A binder to this bacterial winged helix-turn-helix domain-containing protein faces a mixed surface. Its helices present aromatic rings beside glycine and alanine, with charged side chains close by, so an antibody Fv must cover nonpolar surface while accommodating both acids and bases.

Target sequence: MISDIGFAAGAIWKKLKEEGEMVITRLKRKTGLPINMFYMGLGWLAREDKLNFRRERRTIYVSLKDEN

Starting Fv: VH: EVQLVESGPALVKPTQTLTLTCSFSGFSLSTDFVIISWIRQPPGKALEWLALILSFTNSSYITYSSSLKTRLTISKDTSKSQVVLTMTNMDPVDTATYYCARIDFLEYSESGVLDLWGRGTLVTVSS VL: QPVLTQPPSASGTPGQRVTISCSGSSSNIGSNYVSWYQQVPGTAPKLLIYGNDKRPSGVPDRFSGSKSATSASLAISGLQSEDEADYYCAARDSSSSAYAVFGGGTKLTVL

Predicted complex (target, then binder):
């Protein structure tokens, strides 16, 4: 379970690194992760303070924080 | 260029501790989500997974092969982009080529795959 | 002994189709994705197939993988002399926390 959360975080990070900001539901779909594991992995990245969330009306966009 | 290179002693005596270093370039432990795994292969035999480290910023998660966990320690040096494996109480049966490899997340790859391997370093344990 | 069972050898002539089997259990192949690695003698393994049937960039489409129940198969069509190598299957094993358990390897000879 705990190692799976780490792998989920890595998969999410990789997608955001490659493709940039995207709608959170699209991110989940592109990772292929089960919904519970997706949000646990997203929580890991958020705890490390490495995510930006942007809301437009009912849509949530997720991106990595700028590192350069 | 993304690369991994193993370094360490070629010869170790029984009971000694082996220390291996995986040095890498083209990605950074300070900015990237990096997963490094150690695998060994005795001459003419199958591959055996040893350990991995999941690294992101100052955090890490480490998993060891259950049969070897009491003998293995893995750590990282973020500033040098290095991962270090230590294996205690070496025995002739531990003679093998030791590889470090990066786990990467390819399309629709939930737990990643060993996509990038170092060239390996042969460690002989001789009594 | 290796957790996954492969035939120790296989052979074919140029242009033929060869398959290499990999037999596991419900805790590894049955529950997890299979990958295949090619190892030319004297070199490190190289990822050949992942996700049961997907090829990473740079791997020719004559390499294909499949999985059924607790078994997996690697197929090489249009066999070429450079395909002579050792081939290993791998999967996670949920019963042992191992990130990967490997087959014993199959030495492919191109006649």
């Amino acid at each position: 379970m705990i190692s799976d959360i780490g792998f989920a975080a890595g998969a999410i990070w990789k997608k955001l690194k490659e493709e940039g900001e995207m709608v959170i539901t699209r991110l989940k779909r592109k990772t292929g992760l089960p919904i519970n594991m997706f949000y646990m992995g997203l929580g890991w990245l958020a705890r490390e303070d490495k995510l930006n969330f942007r809301r437009e009306r009912r849509t949530i966009y997720v991106s990595l924080k700028d590192e350069n | 260029e993304v690369q991994l290179v193993e370094s360490g002693p070629a010869l170790v005596k029984p009971t000694q501790t082996l220390t291996l270093t995986c040095s890498f370039s083209g990605f950074s432990l300070s900015t990237d989500f990096v997963i490094i795994s150690w695998i060994r292969q005795p001459p003419g035999k199958a591959l055996e997974w040893l350990a991995l480290i999941l690294s992101f910023t100052n955090s890490s998660y480490i998993t060891y092969s259950s049969s070897l966990k009491t003998r293995l320690t893995i750590s990282k040096d973020t500033s040098k982009s290095q991962v270090v494996l230590t294996m205690t109480n070496m025995d002739p049966v531990d003679t093998a080529t030791y590889y470090c490899a990066r786990i990467d997340f390819l399309e629709y790859s939930e737990s990643g795959v060993l996509d990038l391997w170092g060239r390996g370093t042969l460690v002989t344990v001789s009594s | 002994q290796p957790v996954l069972t492969q035939p120790p050898s296989a052979s074919g002539t140029p242009g033929q189709r060869v398959t290499i089997s990999c037999s596991g259990s419900s805790s590894n192949i049955g529950s997890n994705y299979v990958s295949w690695y090619q190892q030319v003698p004297g070199t490190a393994p190289k990822l050949l197939i992942y996700g049961n049937d997907k090829r990473p960039s740079g791997v020719p489409d004559r390499f294909s993988g499949s999985k059924s129940a607790t078994s997996a198969s690697l197929a090489i069509s249009g066999l070429q002399s450079e395909d002579e190598a050792d081939y290993y299957c791998a999967a996670r094993d949920s019963s042992s926390s191992a990130y990967a358990v490997f087959g014993g390897g199959t030495k492919l000879t191109v006649l």

All structures and outcomes here come from computational prediction, and none from experiment. Binder residues are marked HC (heavy chain) or LC (light chain), and unmarked residues are the target's. Numbering runs sequentially along each chain. The starting Fv is the current lead until a variant improves on it.

## Trial 1

Serine in place of HC Leu54, asparagine in place of HC Asp104 and leucine in place of HC Ser111 give a large predicted loss. In the lead, HC Leu54 covers Gly6 and Phe7, HC Asp104 forms a salt bridge with Lys14, and HC Ser111 grazes Phe7. The variant cannot be placed reliably, but removing both nonpolar cover and a charge pair is a plausible cause.

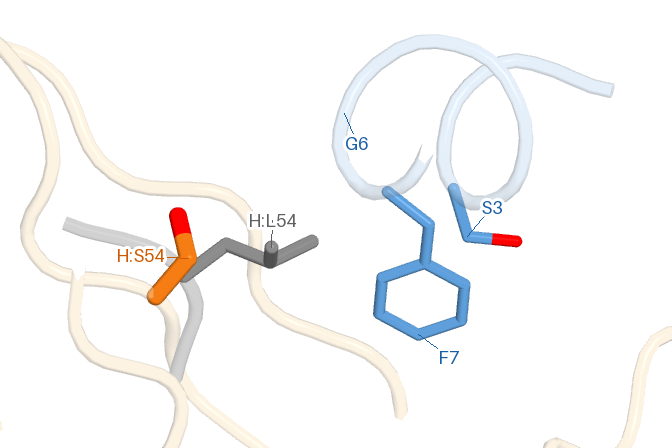
Serine in place of HC Leu54 near Ser3, Gly6 and Phe7, with the old side chain gray, the new one orange and target residues blue. These views use one predicted model apiece and draw its polar contacts as dashes; a bond that most other predictions lack is treated as absent in the text.

## Trial 2

Phenylalanine in place of HC Leu54, asparagine in place of HC Thr57 and leucine in place of HC Asp104 also bring a large predicted loss. Again the binding geometry is uncertain. Leucine cannot pair with Lys14, and the hydrogen bond from HC Thr57 to Glu48 may suffer too.

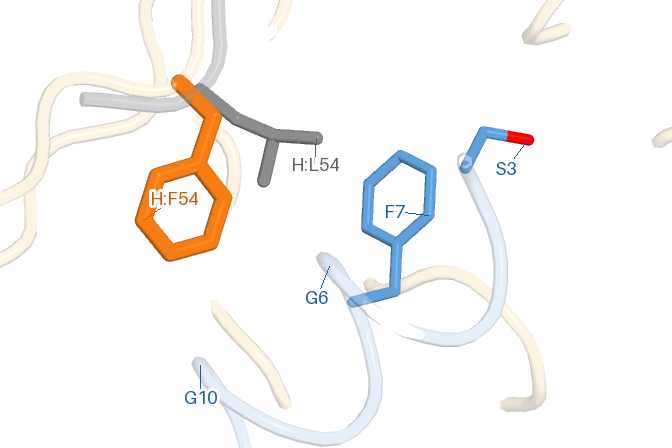
Phenylalanine in place of HC Leu54, overlaid on the earlier pose near Ser3, Gly6, Phe7 and Gly10.

## Trial 3

Methionine in place of HC Leu54, isoleucine in place of HC Tyr61 and phenylalanine in place of LC Tyr99 yield a predicted gain and become the current lead. In CDR-H2, flexible HC Met54 keeps Gly6 and Phe7 and reaches Ser3, while HC Ile61 keeps Ile2 and trades Ser3 for Trp44. LC Phe99 still meets Phe7. A better nonpolar fit may outweigh the contacts HC Glu110 loses with Gly32 and Leu33.

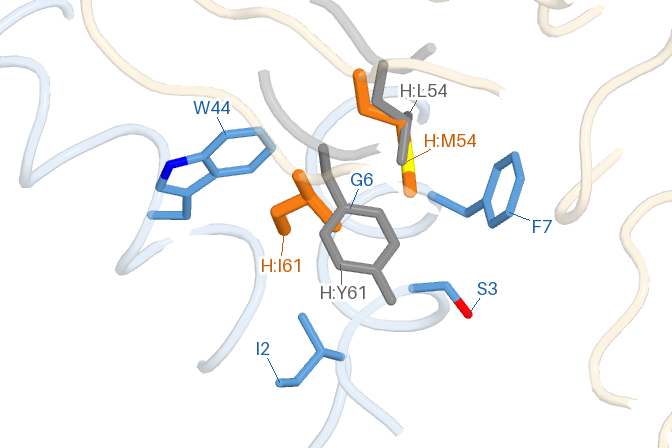
Methionine in place of HC Leu54 and isoleucine in place of HC Tyr61, with Ile2, Ser3, Gly6, Phe7 and Trp44.

## Trial 4

With isoleucine in place of HC Phe33 and proline in place of HC Glu110, the result is a predicted gain, and both are carried forward. The smaller HC Ile33, in CDR-H1, keeps Trp13 and adds Lys50 but gives up Ala9, Gly10, Trp44 and Leu45. HC Phe56 shifts toward Gly6 and Ala9, HC Asp32 gains a salt bridge with Lys17, and HC Pro110 rests against Leu33. The benefit may lie in this wider rearrangement.

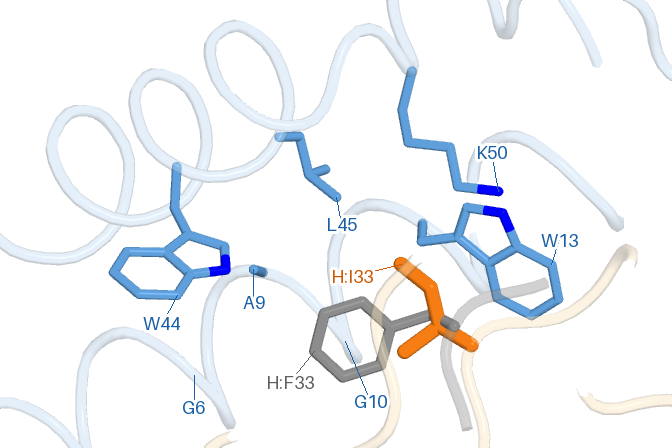
Isoleucine in place of HC Phe33, with Ala9, Gly10, Trp13, Trp44, Leu45 and Lys50.

## Trial 5

Glutamate in place of HC Asp32 and glutamine in place of HC Leu52 produce a large predicted loss. The longer acid still meets Trp13 and Lys17, and HC Leu52 only brushes Phe7 to begin with, so the contacts explain little. Glutamine may disturb the binder's own packing.

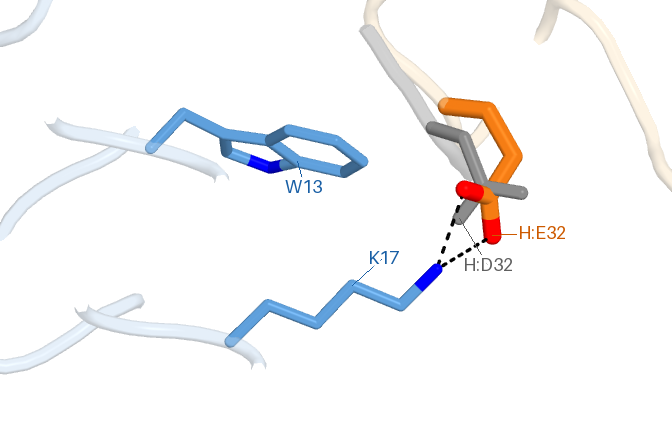
Glutamate in place of HC Asp32, beside Trp13 and Lys17.

## Trial 6

A large predicted loss follows from serine in place of HC Phe56 and aspartate in place of HC Asn58. Serine hydrogen-bonds to Glu48 but leaves Gly6 and Ala9, which the ring covers in the lead. HC Asp58 sets a negative charge beside Glu48, probably a repulsive arrangement, and the salt bridge to Lys17 disappears.

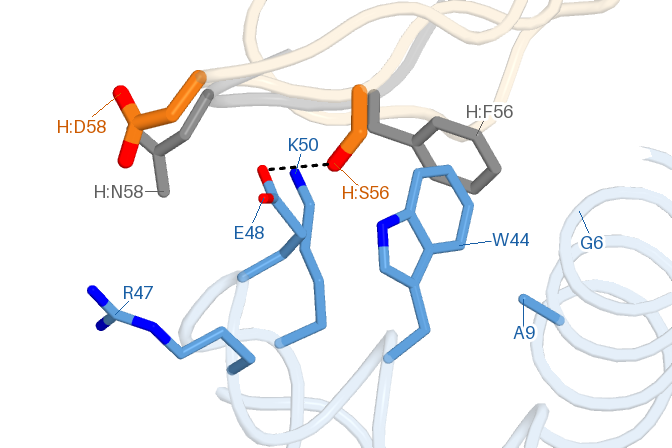
Serine in place of HC Phe56 and aspartate in place of HC Asn58, with Gly6, Ala9, Trp44 and Glu48.

## Trial 7

Arginine in place of HC Asn58, tyrosine in place of LC Arg92 and leucine in place of LC Phe99 amount to a predicted loss. HC Arg58 gains a salt bridge with Asp49, though it also approaches the positive Arg47. Meanwhile CDR-L3 gives up its salt bridge with Asp4 and its aromatic contact with Phe7, which may cost more than the new pairing supplies.

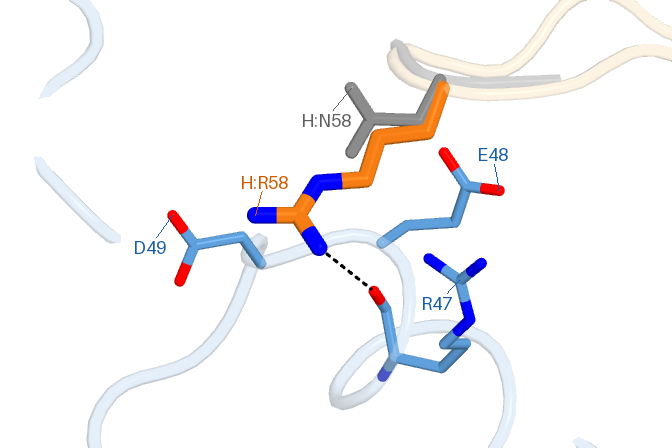
Arginine in place of HC Asn58, near Arg47, Glu48 and Asp49.

## Trial 8

For alanine in place of HC Ile35, proline in place of HC Asp104 and asparagine in place of LC Arg92, the predicted loss is large. No dependable complex emerges. The replaced residues cover Phe7 and pair with Lys14 and Asp4, and their separate contributions cannot be resolved.

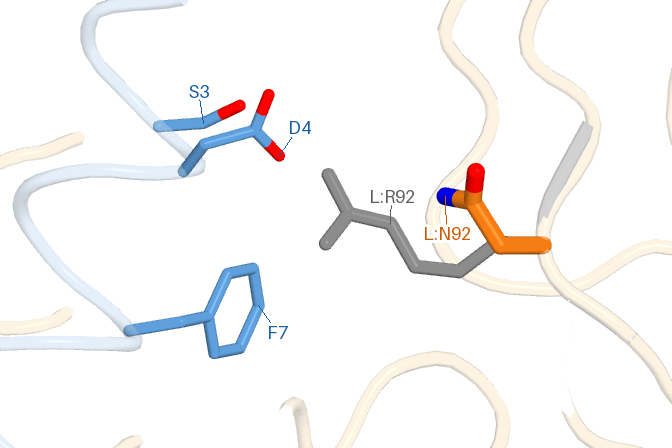
Asparagine in place of LC Arg92, overlaid on the earlier pose near Ser3, Asp4 and Phe7.

## Trial 9

Asparagine in place of HC Leu52 and serine in place of HC Phe105 lead to a large predicted loss. The CDR-H3 phenylalanine lies across Phe7, Gly10, Ala11 and Lys14, where the small central residues let a ring approach the helix closely. Serine reaches only Ala11, a likely source of the loss, although HC position 52 is also made polar again.

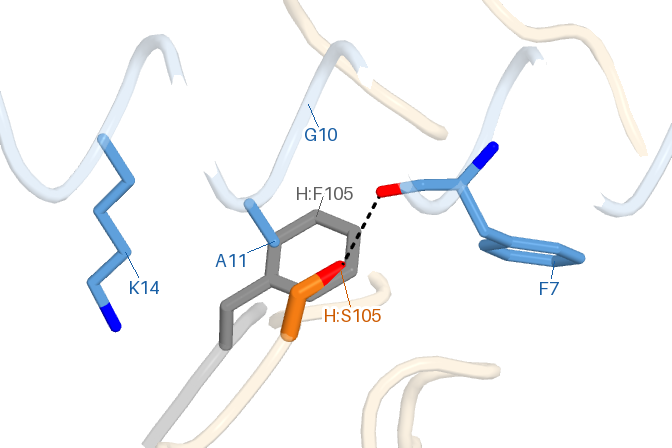
Serine in place of HC Phe105, facing Phe7, Gly10, Ala11 and Lys14.

## Trial 10

Tyrosine in place of HC Phe105, with alanine in place of LC Arg92, registers a large predicted loss. The Fv sits differently on the target, with tyrosine just skimming Lys14 and the Asp4 salt bridge gone. Either the added hydroxyl or the missing charge could be responsible.

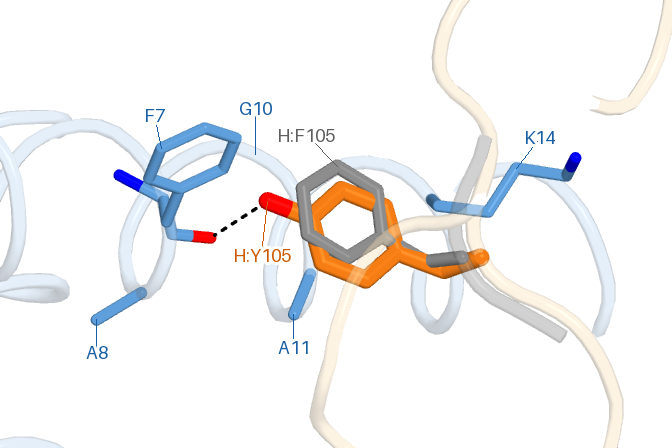
Tyrosine in place of HC Phe105, with Phe7, Gly10, Ala11 and Lys14.

## Trial 11

Aspartate in place of HC Asn58, leucine in place of HC Ile61 and leucine in place of HC Ser111 give a predicted loss. Aspartate again brings its charge near Glu48, and backbone hydrogen bonds to that residue vanish. HC Leu61 leaves Ile2 and Trp44 for Ser3, Gly6 and Phe7, perhaps competing with HC Met54. HC Leu111 makes only marginal contact with Phe7.

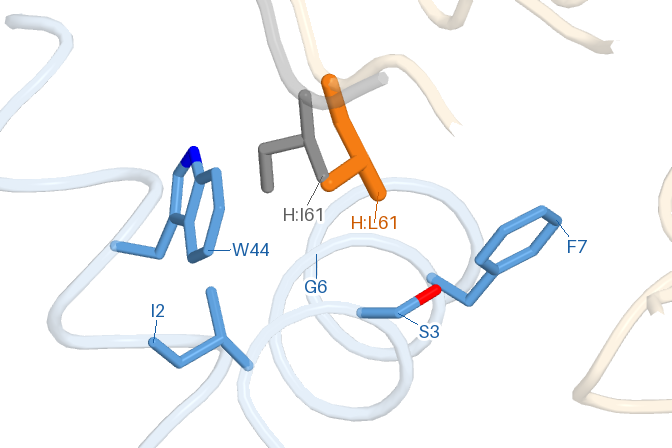
Leucine in place of HC Ile61, among Ile2, Ser3, Gly6, Phe7 and Trp44.

## Trial 12

The combination of leucine in place of HC Met54, glycine in place of HC Asn58 and aspartate in place of HC Pro110 shows a large predicted loss. The restored leucine now touches only Gly6, and aspartate leaves Leu33. Glycine keeps a backbone hydrogen bond to Glu48, but HC Thr57 loses its own, suggesting a loosened CDR-H2.

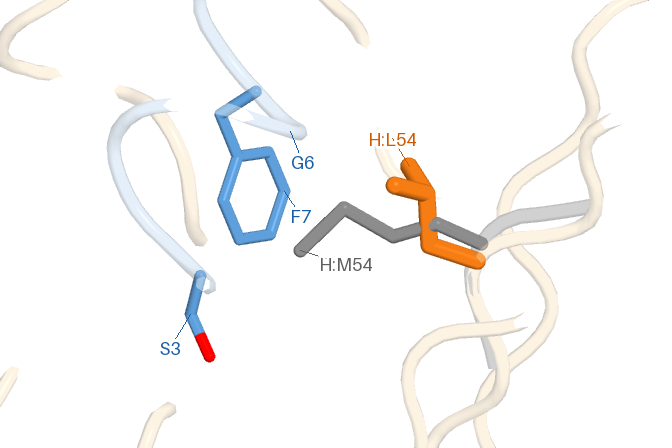
Leucine in place of HC Met54, beside Ser3, Gly6 and Phe7.

## Trial 13

Isoleucine in place of HC Thr57, tyrosine in place of HC Phe105 and leucine in place of HC Pro110 incur a large predicted loss. This time tyrosine retains the phenylalanine's contacts, so the site can accommodate it. HC Leu110 exchanges Leu33 for Asp4, Ala8 and Met37. HC Ile57 forfeits hydrogen bonds to Glu48 and Lys50, which may contribute to the loss.

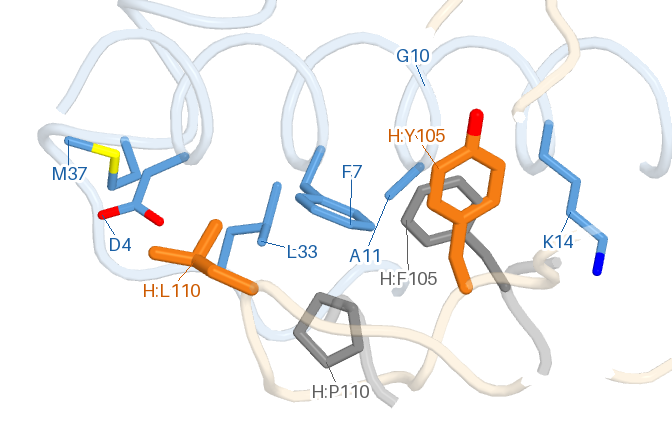
Tyrosine in place of HC Phe105 and leucine in place of HC Pro110, with Asp4, Phe7, Gly10, Lys14, Leu33 and Met37.

## Trial 14

Tyrosine in place of HC Ile33, asparagine in place of HC Ile103 and glycine in place of HC Phe105 make for a large predicted loss. HC Tyr33 keeps Trp13 and trades Lys50 for Leu45. Asparagine scarcely reaches Phe7 and glycine has no lasting contact, so stripping nonpolar side chains from CDR-H3 is the likelier explanation.

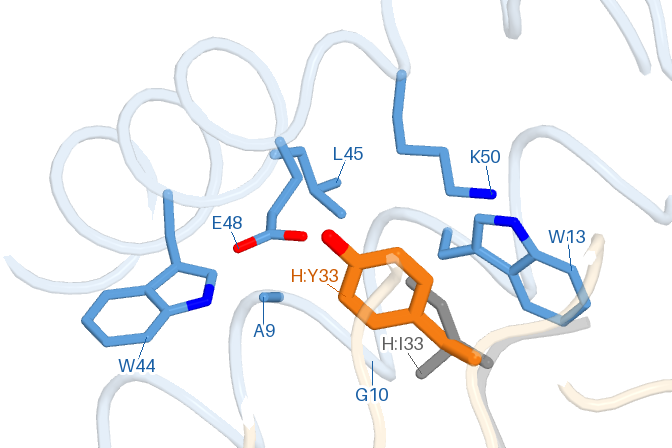
Tyrosine in place of HC Ile33, near Trp13, Leu45 and Lys50.

## Trial 15

Histidine in place of HC Asn58, histidine in place of HC Ser111 and tyrosine in place of LC Phe99 deliver a predicted gain and are kept. HC His58 lies against Glu48 and retains a backbone hydrogen bond to it, while HC Thr57 trades its bond to Lys50 for closer engagement with Glu48. HC His111 now meets Phe7 fully, and the restored LC Tyr99 stays there. These contacts appear to offset those lost between HC Ile103 and Phe7 and between HC Pro110 and Leu33.

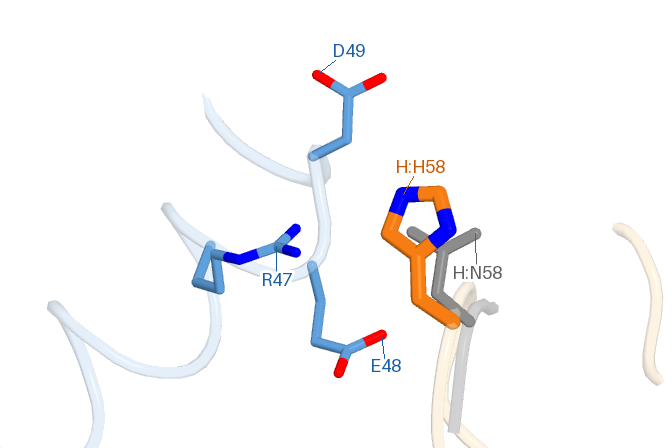
Histidine in place of HC Asn58, beside Arg47, Glu48 and Asp49.

## What the target favors

The trial 15 design is the best overall, with a confidently modelled interface and a large predicted gain over the start. It carries HC Ile33, HC Met54, HC His58, HC Ile61, HC Pro110 and HC His111.

Final Fv: VH: EVQLVESGPALVKPTQTLTLTCSFSGFSLSTDIVIISWIRQPPGKALEWLALIMSFTHSSIITYSSSLKTRLTISKDTSKSQVVLTMTNMDPVDTATYYCARIDFLEYSPHGVLDLWGRGTLVTVSS VL: QPVLTQPPSASGTPGQRVTISCSGSSSNIGSNYVSWYQQVPGTAPKLLIYGNDKRPSGVPDRFSGSKSATSASLAISGLQSEDEADYYCAARDSSSSAYAVFGGGTKLTVL

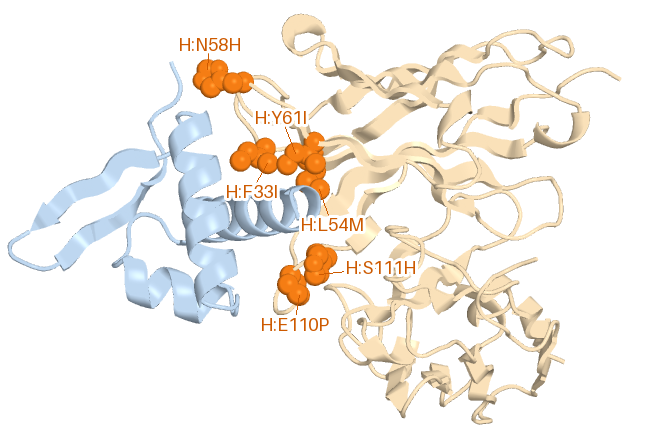
The final complex, with the target pale blue, the binder pale orange and side chains that differ from the start as orange spheres.

Because every trial combines mutations, preferences at single positions remain inferences. The predictions favor nonpolar and aromatic cover around Phe7, supplied by HC Ile35, HC Met54, HC Phe105, HC His111 and LC Tyr99. Rings at HC positions 56 and 105 suit the flat surface at Gly6, Ala9, Gly10 and Ala11. Isoleucines at HC positions 33 and 61 serve Trp13 and the Ile2–Trp44 patch, respectively.

Around this core, the predictions favor CDR-H2 hydrogen bonds to Glu48 and complementary charges: HC Asp32 with Lys17, HC Asp104 with Lys14 and LC Arg92 with Asp4. They argue against shrinking the central rings, removing these charges, making HC position 52 polar or placing an acid beside Glu48.